# Side-chain swaps in a minibinder against YbeY

The site on endoribonuclease YbeY from Desulfovibrionaceae posed a mixed chemical problem. Exposed strand backbone, greasy side chains and carboxylates lay close together, and a binder had to cover them while repaying the polar groups for any water it displaced. All structures and binding changes described here were computational predictions, not observations.

Target sequence: MSPLERFPQEQTDAPSDSGALRLNLSGGGLCWRLPFCRAELHRALSAMLRAAGSGPAELDLVLVRDAGMADYNLRYMGCHGPTNVLSFPIDEQIAGPEDEDVPVQLGSLVFSVDTLHRETLLYGQDPEEHCLRLLAHGLGHLVGYDHGPEMDELCSEMLSAAEAWLTAQ

Starting 81-residue minibinder: QNLVTEVLFNNMASIAERHRKRLRPEDARALFEKLREFERKFLAGEATDEDFEEVKRSFLEIMRANGINVRLRVYAYDDRQ

Computed backbone of the complex, before any changes:
Amino acid sequence: MSPLERFPQEQTDAPSDSGALRLNLSGGGLCWRLPFCRAELHRALSAMLRAAGSGPAELDLVLVRDAGMADYNLRYMGCHGPTNVLSFPIDEQIAGPEDEDVPVQLGSLVFSVDTLHRETLLYGQDPEEHCLRLLAHGLGHLVGYDHGPEMDELCSEMLSAAEAWLTAQ
Amino acid sequence: QNLVTEVLFNNMASIAERHRKRLRPEDARALFEKLREFERKFLAGEATDEDFEEVKRSFLEIMRANGINVRLRVYAYDDRQ
């Protein structure tokens, strides 16, 4: 029995509408450490994707502690210590037509709840705004942007959209 | 300790499954056999870095031979600015 078949089935709660987000959450036991619940994360990320002009999409969000994130940096970046978010885009060139009704798999965000908490304390930042800023930046990479002014503008638009959506509820 | 390997492997498996019908039948059989063997080793705690690099190389080669170019990337956020 292959674990490959388990992952999509465990998280198949995406809406039927165009622009819908299927959010696969791993490490959900850490979600209480975030300023948002799963439903609020889904709404915020959906608003960000809408601002980015994305069609139907699937996204893996993986919550970890600093220990898990530090191993990433040492093995892959040559850096010591944890980082706040890692983005793993799915980047493939496919011959043939795209099906607009099939969600695009954007890839994965790995997000440290410990680093988020520490940064809000160290920098005196609003926890909700800081969390959304990191999510927007990670998502910008998943939709295909590198660092630069276009990415900065997209992140600002995504952050604004997510904040407006959450406050309207 | 193997979280990056797990994420990258899951990405490779997802891409392979999505394109299964585009692959020549012999390539599909070979690829999924390699993926299942790595998965077995990984779940048993027996997979080495060499095992991962081999399955990754095989995956990229088979996908390219079937007209699919894949880049496996990771970005870190640096907010110390």
């Amino acid at each position: 029995m292959s674990p490959l078949e388990r992952f999509p089935q465990e998280q198949t709660d995406a809406p039927s509408d165009s622009g819908a987000l299927r959010l696969n959450l791993s490490g959900g036991g850490l979600c209480w450490r975030l300023p948002f619940c799963r439903a609020e994360l889904h709404r915020a990320l959906s608003a960000m994707l809408r601002a980015a002009g994305s069609g139907p999409a699937e996204l893996d969000l993986v919550l970890v502690r600093d220990a898990g994130m530090a191993d990433y940096n040492l093995r892959y970046m040559g850096c010591h210590g944890p980082t706040n978010v890692l983005s793993f885009p799915i980047d493939e060139q496919i011959a043939g037509p795209e099906d607009e009704d099939v969600p695009v798999q954007l890839g994965s965000l790995v997000f440290s709840v410990d680093t988020l908490h520490r940064e809000t304390l160290l920098y005196g930042q609003d926890p909700e705004e800081h969390c959304l800023r990191l999510l927007a930046h990670g998502l910008g990479h998943l939709v295909g942007y590198d660092h630069g002014p276009e990415m900065d503008e997209l992140c600002s638009e995504m952050l604004s959209a997510a904040e407006a959506w959450l406050t309207a509820q | 300790q193997n979280l990056v390997t797990e994420v990258l492997f899951n990405n490779m498996a997802s891409i392979a499954e999505r394109h299964r019908k585009r692959l020549r039948p012999e390539d599909a059989r070979a690829l999924f056999e390699k993926l299942r063997e790595f998965e077995r080793k990984f779940l048993a705690g027996e997979a080495t870095d060499e095992d991962f690099e081999e399955v990754k190389r095989s995956f990229l080669e088979i996908m390219r031979a079937n007209g699919i170019n894949v880049r496996l990337r990771v970005y870190a956020y640096d907010d110390r600015q």

The binder laid its first helix across target F88 and I90, while an extended segment near its C-terminus paired with the target's backbone.

## Y77S

After Y77S, predicted affinity was level with the starting design, which was retained. In the binder's C-terminal loop, tyrosine had packed against target N84, V85, L134 and H137. Serine gave up that packing but kept the backbone hydrogen bond to V85 and added a hydrogen bond to N84. The pose also shifted, and new contacts from the first helix may have compensated.

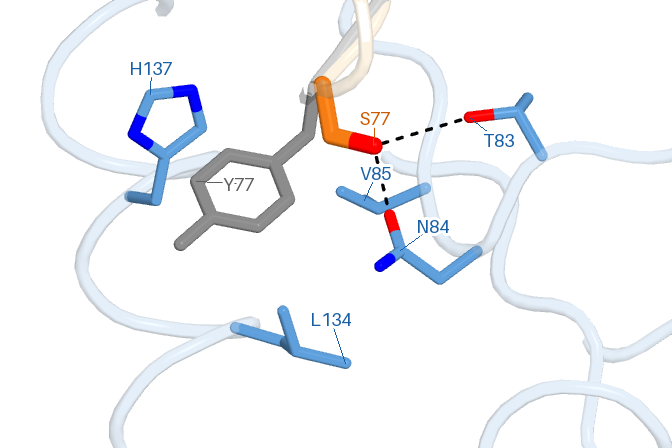
Y77S beside target N84, V85, L134 and H137, with the old side chain gray, the new one orange and target residues blue. Here and below, any dashes link polar atoms that lie close in one sampled model; a bond that most other predictions lack is treated as absent in the text.

## N11Q

The N11Q mutant was modelled to bind more strongly and became the best design so far. Asparagine, in the first helix, had simply rested on target I90. Glutamine kept that contact and hydrogen-bonded to target S108 and the backbone of F88. Its extra methylene probably brought the amide within reach of both.

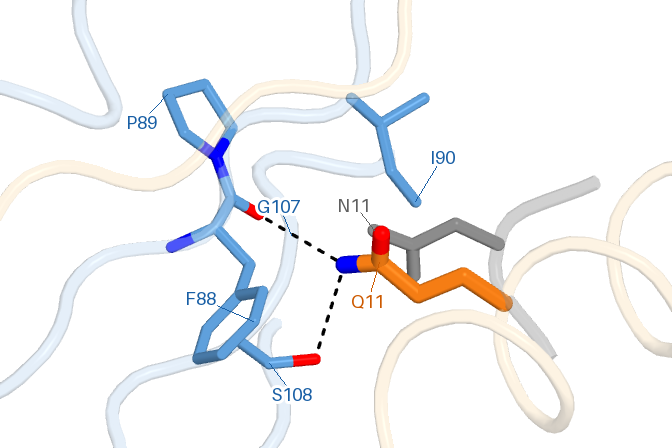
N11Q with target F88, I90 and S108.

## R73P

For R73P, the prediction was a large loss of affinity. The loop arginine had packed on target P89 and formed a salt bridge with D91. No reliable pose emerged for the mutant, but proline removes the charge and restricts the backbone, and either could have upset the extended segment.

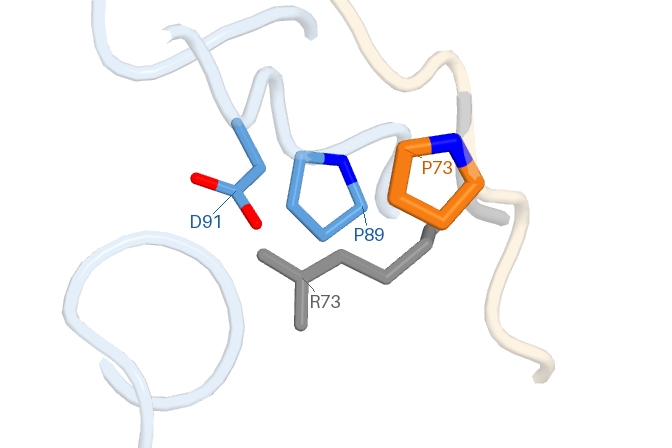
R73P with target P89 and D91.

## I68Y

I68Y lowered predicted affinity. Both side chains at this strand position packed on target I94, but with tyrosine present, binder H19 and R22 lost their own contacts with I94. The larger ring may have crowded its neighbours off a shared hydrophobic perch.

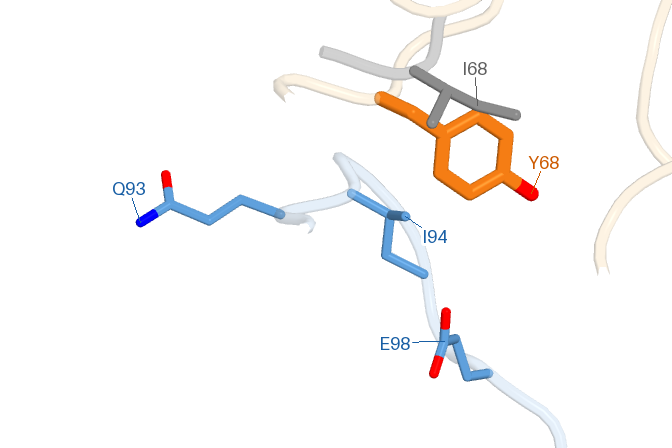
I68Y with target Q93, I94 and E98.

## R18S, R71Y and V74G

This mutant was expected to bind less strongly than the best design so far. In the first helix, S18 traded the salt bridge to target E92 for a hydrogen bond to Q105. On the strand, Y71 kept the backbone pairing with target D91 and added packing on Q93. The loop glycine hydrogen-bonded to target Y76 but lost valine's packing on Y72 and F88. The pose shifted too, and no single swap could be blamed.

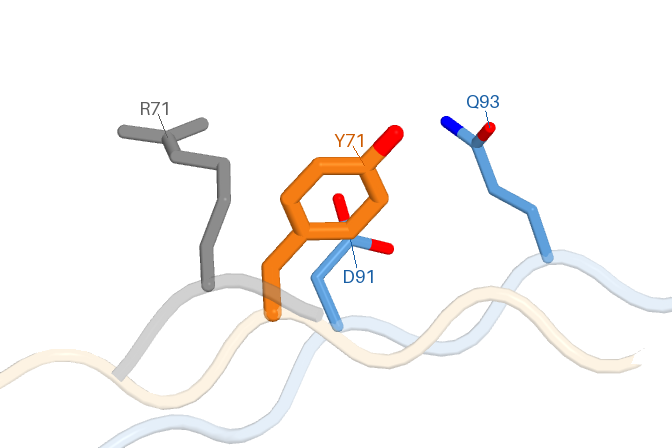
R71Y with target D91 and Q93.

## L3H

The computed outcome for L3H was weaker binding. Near the start of the first helix, leucine had nestled against target V64, G68, M69 and V110, whereas histidine retained only G68. A flat, polar imidazole was probably a poor match for this greasy patch.

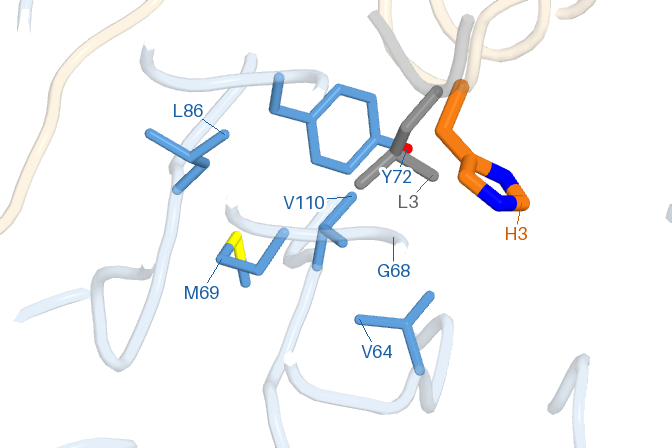
L3H with target V64, G68, M69 and V110.

## G67A

G67A left predicted affinity about unchanged and was not kept. The loop glycine had made a backbone hydrogen bond to target A95, while alanine only grazed Q93, I94 and A95. That bond apparently contributed little on balance.

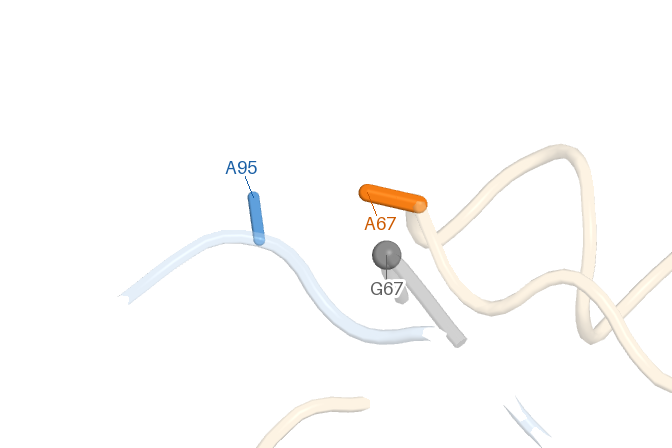
G67A with target A95.

## S58A

The S58A mutant appeared, in the model, to bind about as well as the best design so far, which stayed in place. Neither residue at this third-helix position made a lasting target contact. Binder I68 slipped off target I94 without evident cost.

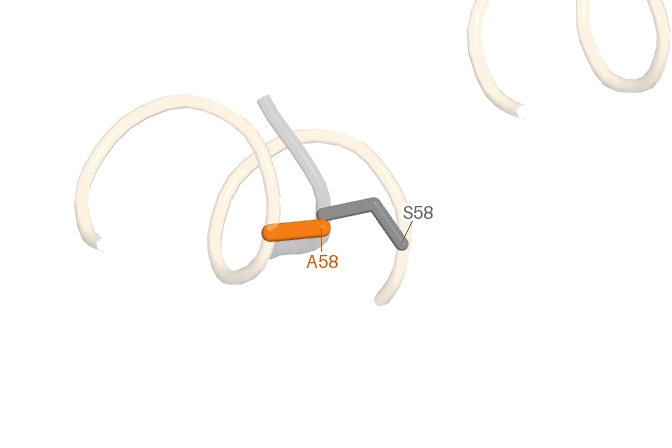
S58A, with no target residue near enough to draw.

## V7I

For V7I, the forecast was no real change in affinity, and valine stayed. Isoleucine preserved the first helix's packing on target F88 and reached V110, but binder L3 lost its contact with V110. The hydrophobic coverage may simply have been redistributed.

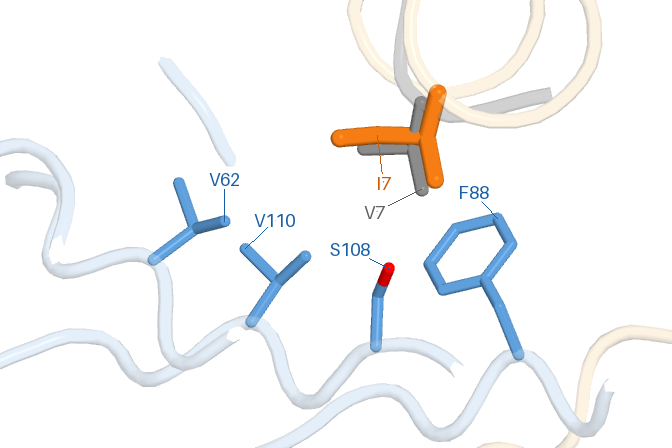
V7I with target F88 and V110.

## A76S

With A76S, predicted affinity again held steady, and the swap was dropped. Both loop residues merely brushed the target around T83, V85 and L86, and the new hydroxyl found no steady partner there.

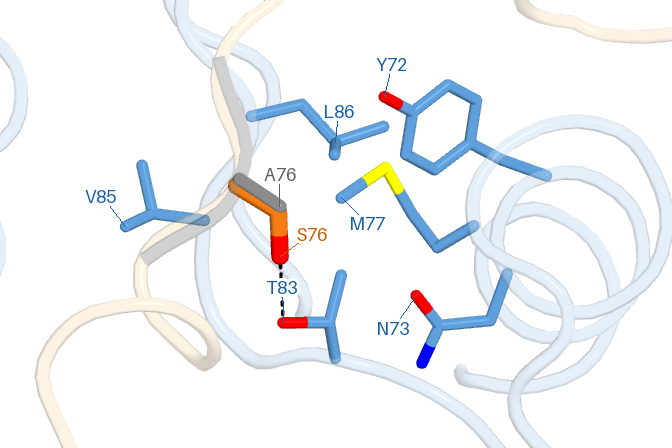
A76S with target Y72, T83, V85 and L86.

## H19R

The H19R mutant was predicted to bind more tightly and became the best design so far. Histidine, late in the first helix, had hydrogen-bonded to target E92 and packed on I94. Arginine kept the packing and formed salt bridges with E92 and E98, while binder R22 gained one with target D99. A long, reliably charged side chain seemed well suited to these clustered acids.

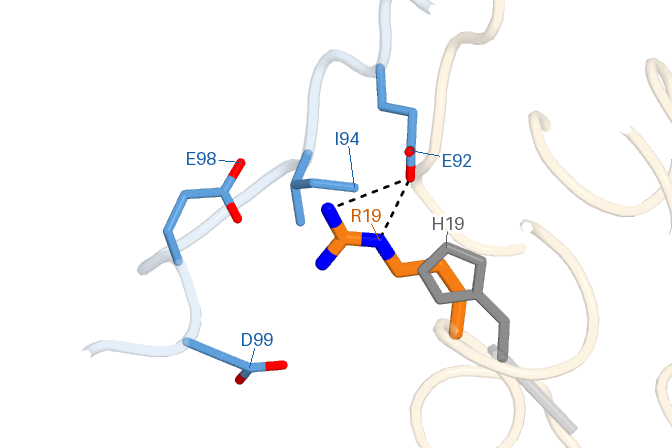
H19R with target E92, I94, E98 and D99.

## L8F, L43E and Y77W

The computed result for this trio was a gain in affinity, and all three swaps were carried forward. In the first helix, F8 packed on target F88 as leucine had, now ring against ring. Position 43, in the second helix, had no steady target contact before or after. W77 extended the loop's packing to target R133 but lost the backbone hydrogen bonds to V85 and H137. This mutant alone could not apportion the credit.

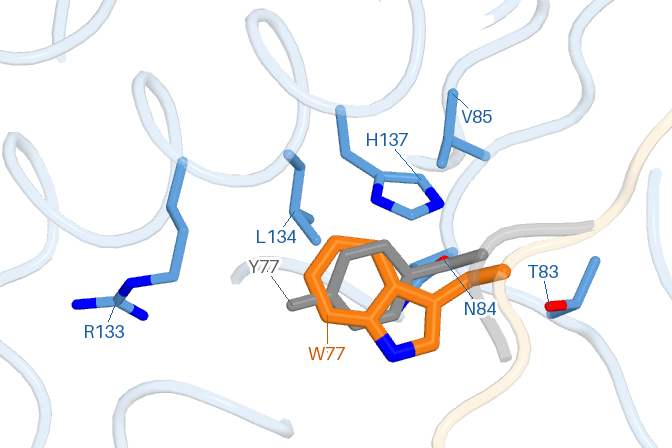
Y77W with target N84, V85, R133, L134 and H137.

## D49Y

D49Y reduced predicted affinity. The third-helix aspartate had only grazed target R75 in the best design so far. Tyrosine packed against it, while binder V74 lost contact with target Y72. The added packing may not have repaid that loss or the removal of a negative charge near the arginine.

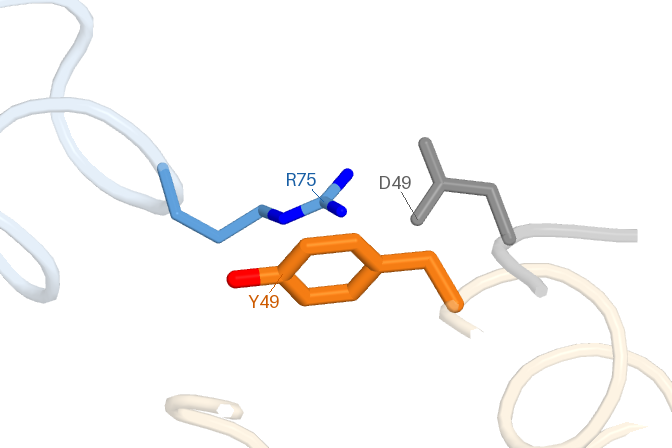
D49Y with target R75.

## R18E, N69V and D78G

This combination was modelled as a weaker binder. E18 packed on target V102 and Q105 but lost the salt bridge to E92. On the strand, V69 kept the backbone bond to target Q93, and loop position 78 stayed marginal near target H147. Charge reversal beside an acidic surface was the likeliest culprit, although it was never tested alone.

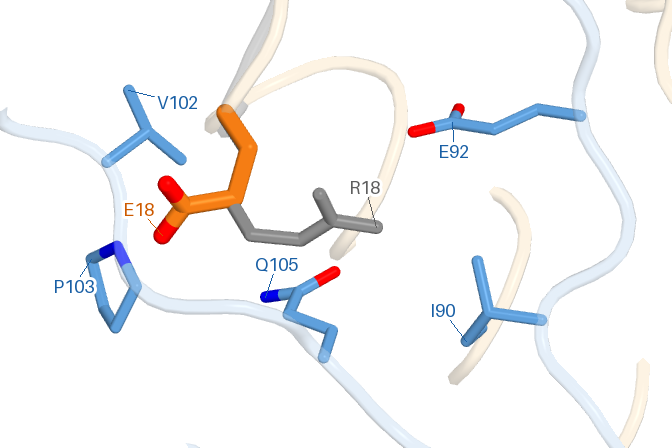
R18E with target E92, V102 and Q105.

## V7W, F8W and R19K

The prediction for these first-helix swaps was a steep fall in affinity. Binder V7 and F8 had shared target F88, and R19 had bridged to target E92, E98 and D99. The mutant could not be placed with confidence, so its contacts offered no explanation. Adjacent tryptophans may have been too bulky, and lysine may have spanned the acids less well.

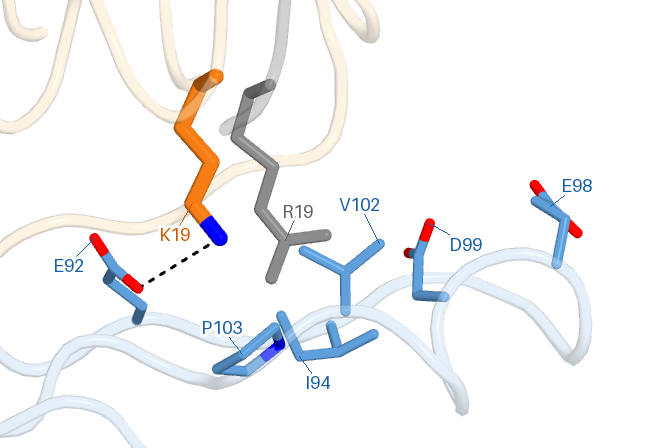
R19K with target E92, I94, E98 and D99.

## L3R, R22Y and R71H

After these swaps, predicted affinity dropped sharply. R3 abandoned target M69 and V110 and scarcely reached Y72. At the helix's other end, Y22 still packed on target I94 but lost the salt bridge to D99, as did binder R19. H71 preserved the strand contacts with target D91. Both ends of the helix probably suffered, though the effects were not separated.

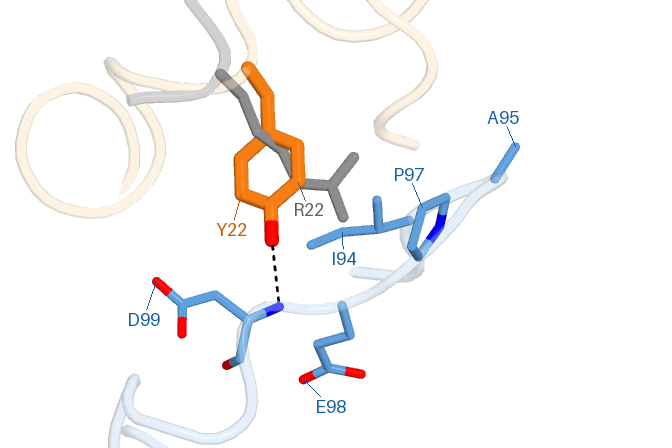
R22Y with target I94, A95, P97 and D99.

## W77Y

The W77Y reversion was expected to bind about as strongly as the best design so far, so tryptophan stayed. Tyrosine gave up target R133 and recovered the backbone bond to V85. This suggested that the earlier trio's gain owed more to L8F, L43E or both than to tryptophan.

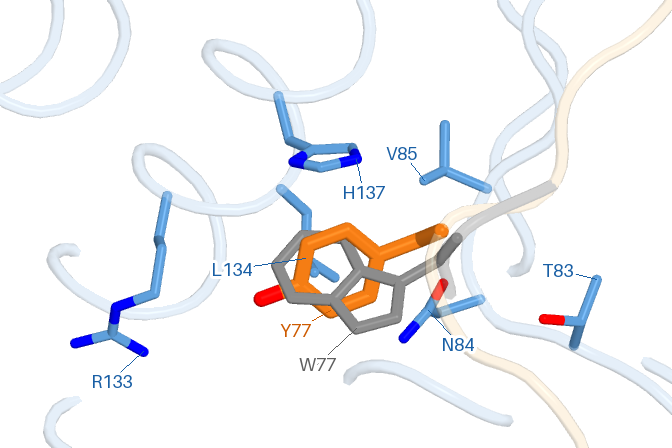
W77Y with target N84, V85, R133, L134 and H137.

## The resulting design

The best design overall carried L8F, N11Q, H19R, L43E and Y77W. Its predicted binding was far better than the start's, and its interface was modelled with confidence.

Final sequence: QNLVTEVFFNQMASIAERRRKRLRPEDARALFEKLREFERKFEAGEATDEDFEEVKRSFLEIMRANGINVRLRVYAWDDRQ

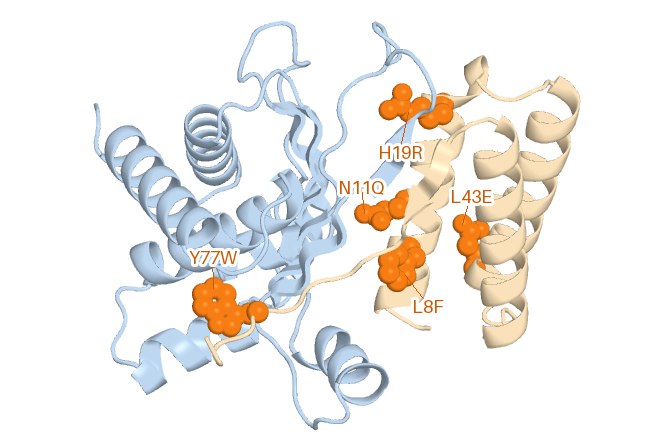
The whole final complex, with the target pale blue, the binder pale orange and side chains that differ from the start as orange spheres.

## What this target wanted

The predictions favored a first helix that was greasy at one end and basic at the other. Binder L3 covered target M69 and V110, while hydrophobic residues at binder positions 4, 7 and 8 gathered around target F88. Glutamine at 11 reached the target's backbone. Arginine at 19, flanked by those at 18 and 22, matched target E92, E98 and D99.

Alongside the helix, binder positions 69, 71 and 75 paired with the backbone of target Q93, D91 and S87, supported by R73 against D91 and V74 against F88. Position 77 was tolerant despite its extensive packing, and small swaps at 58, 67 and 76 made little difference.

The predictions argued against histidine at binder position 3, proline at 73 and tyrosine at 49 or 68. Less firmly, because those swaps came in groups, they discouraged removing the helix's arginines or crowding tryptophans against target F88.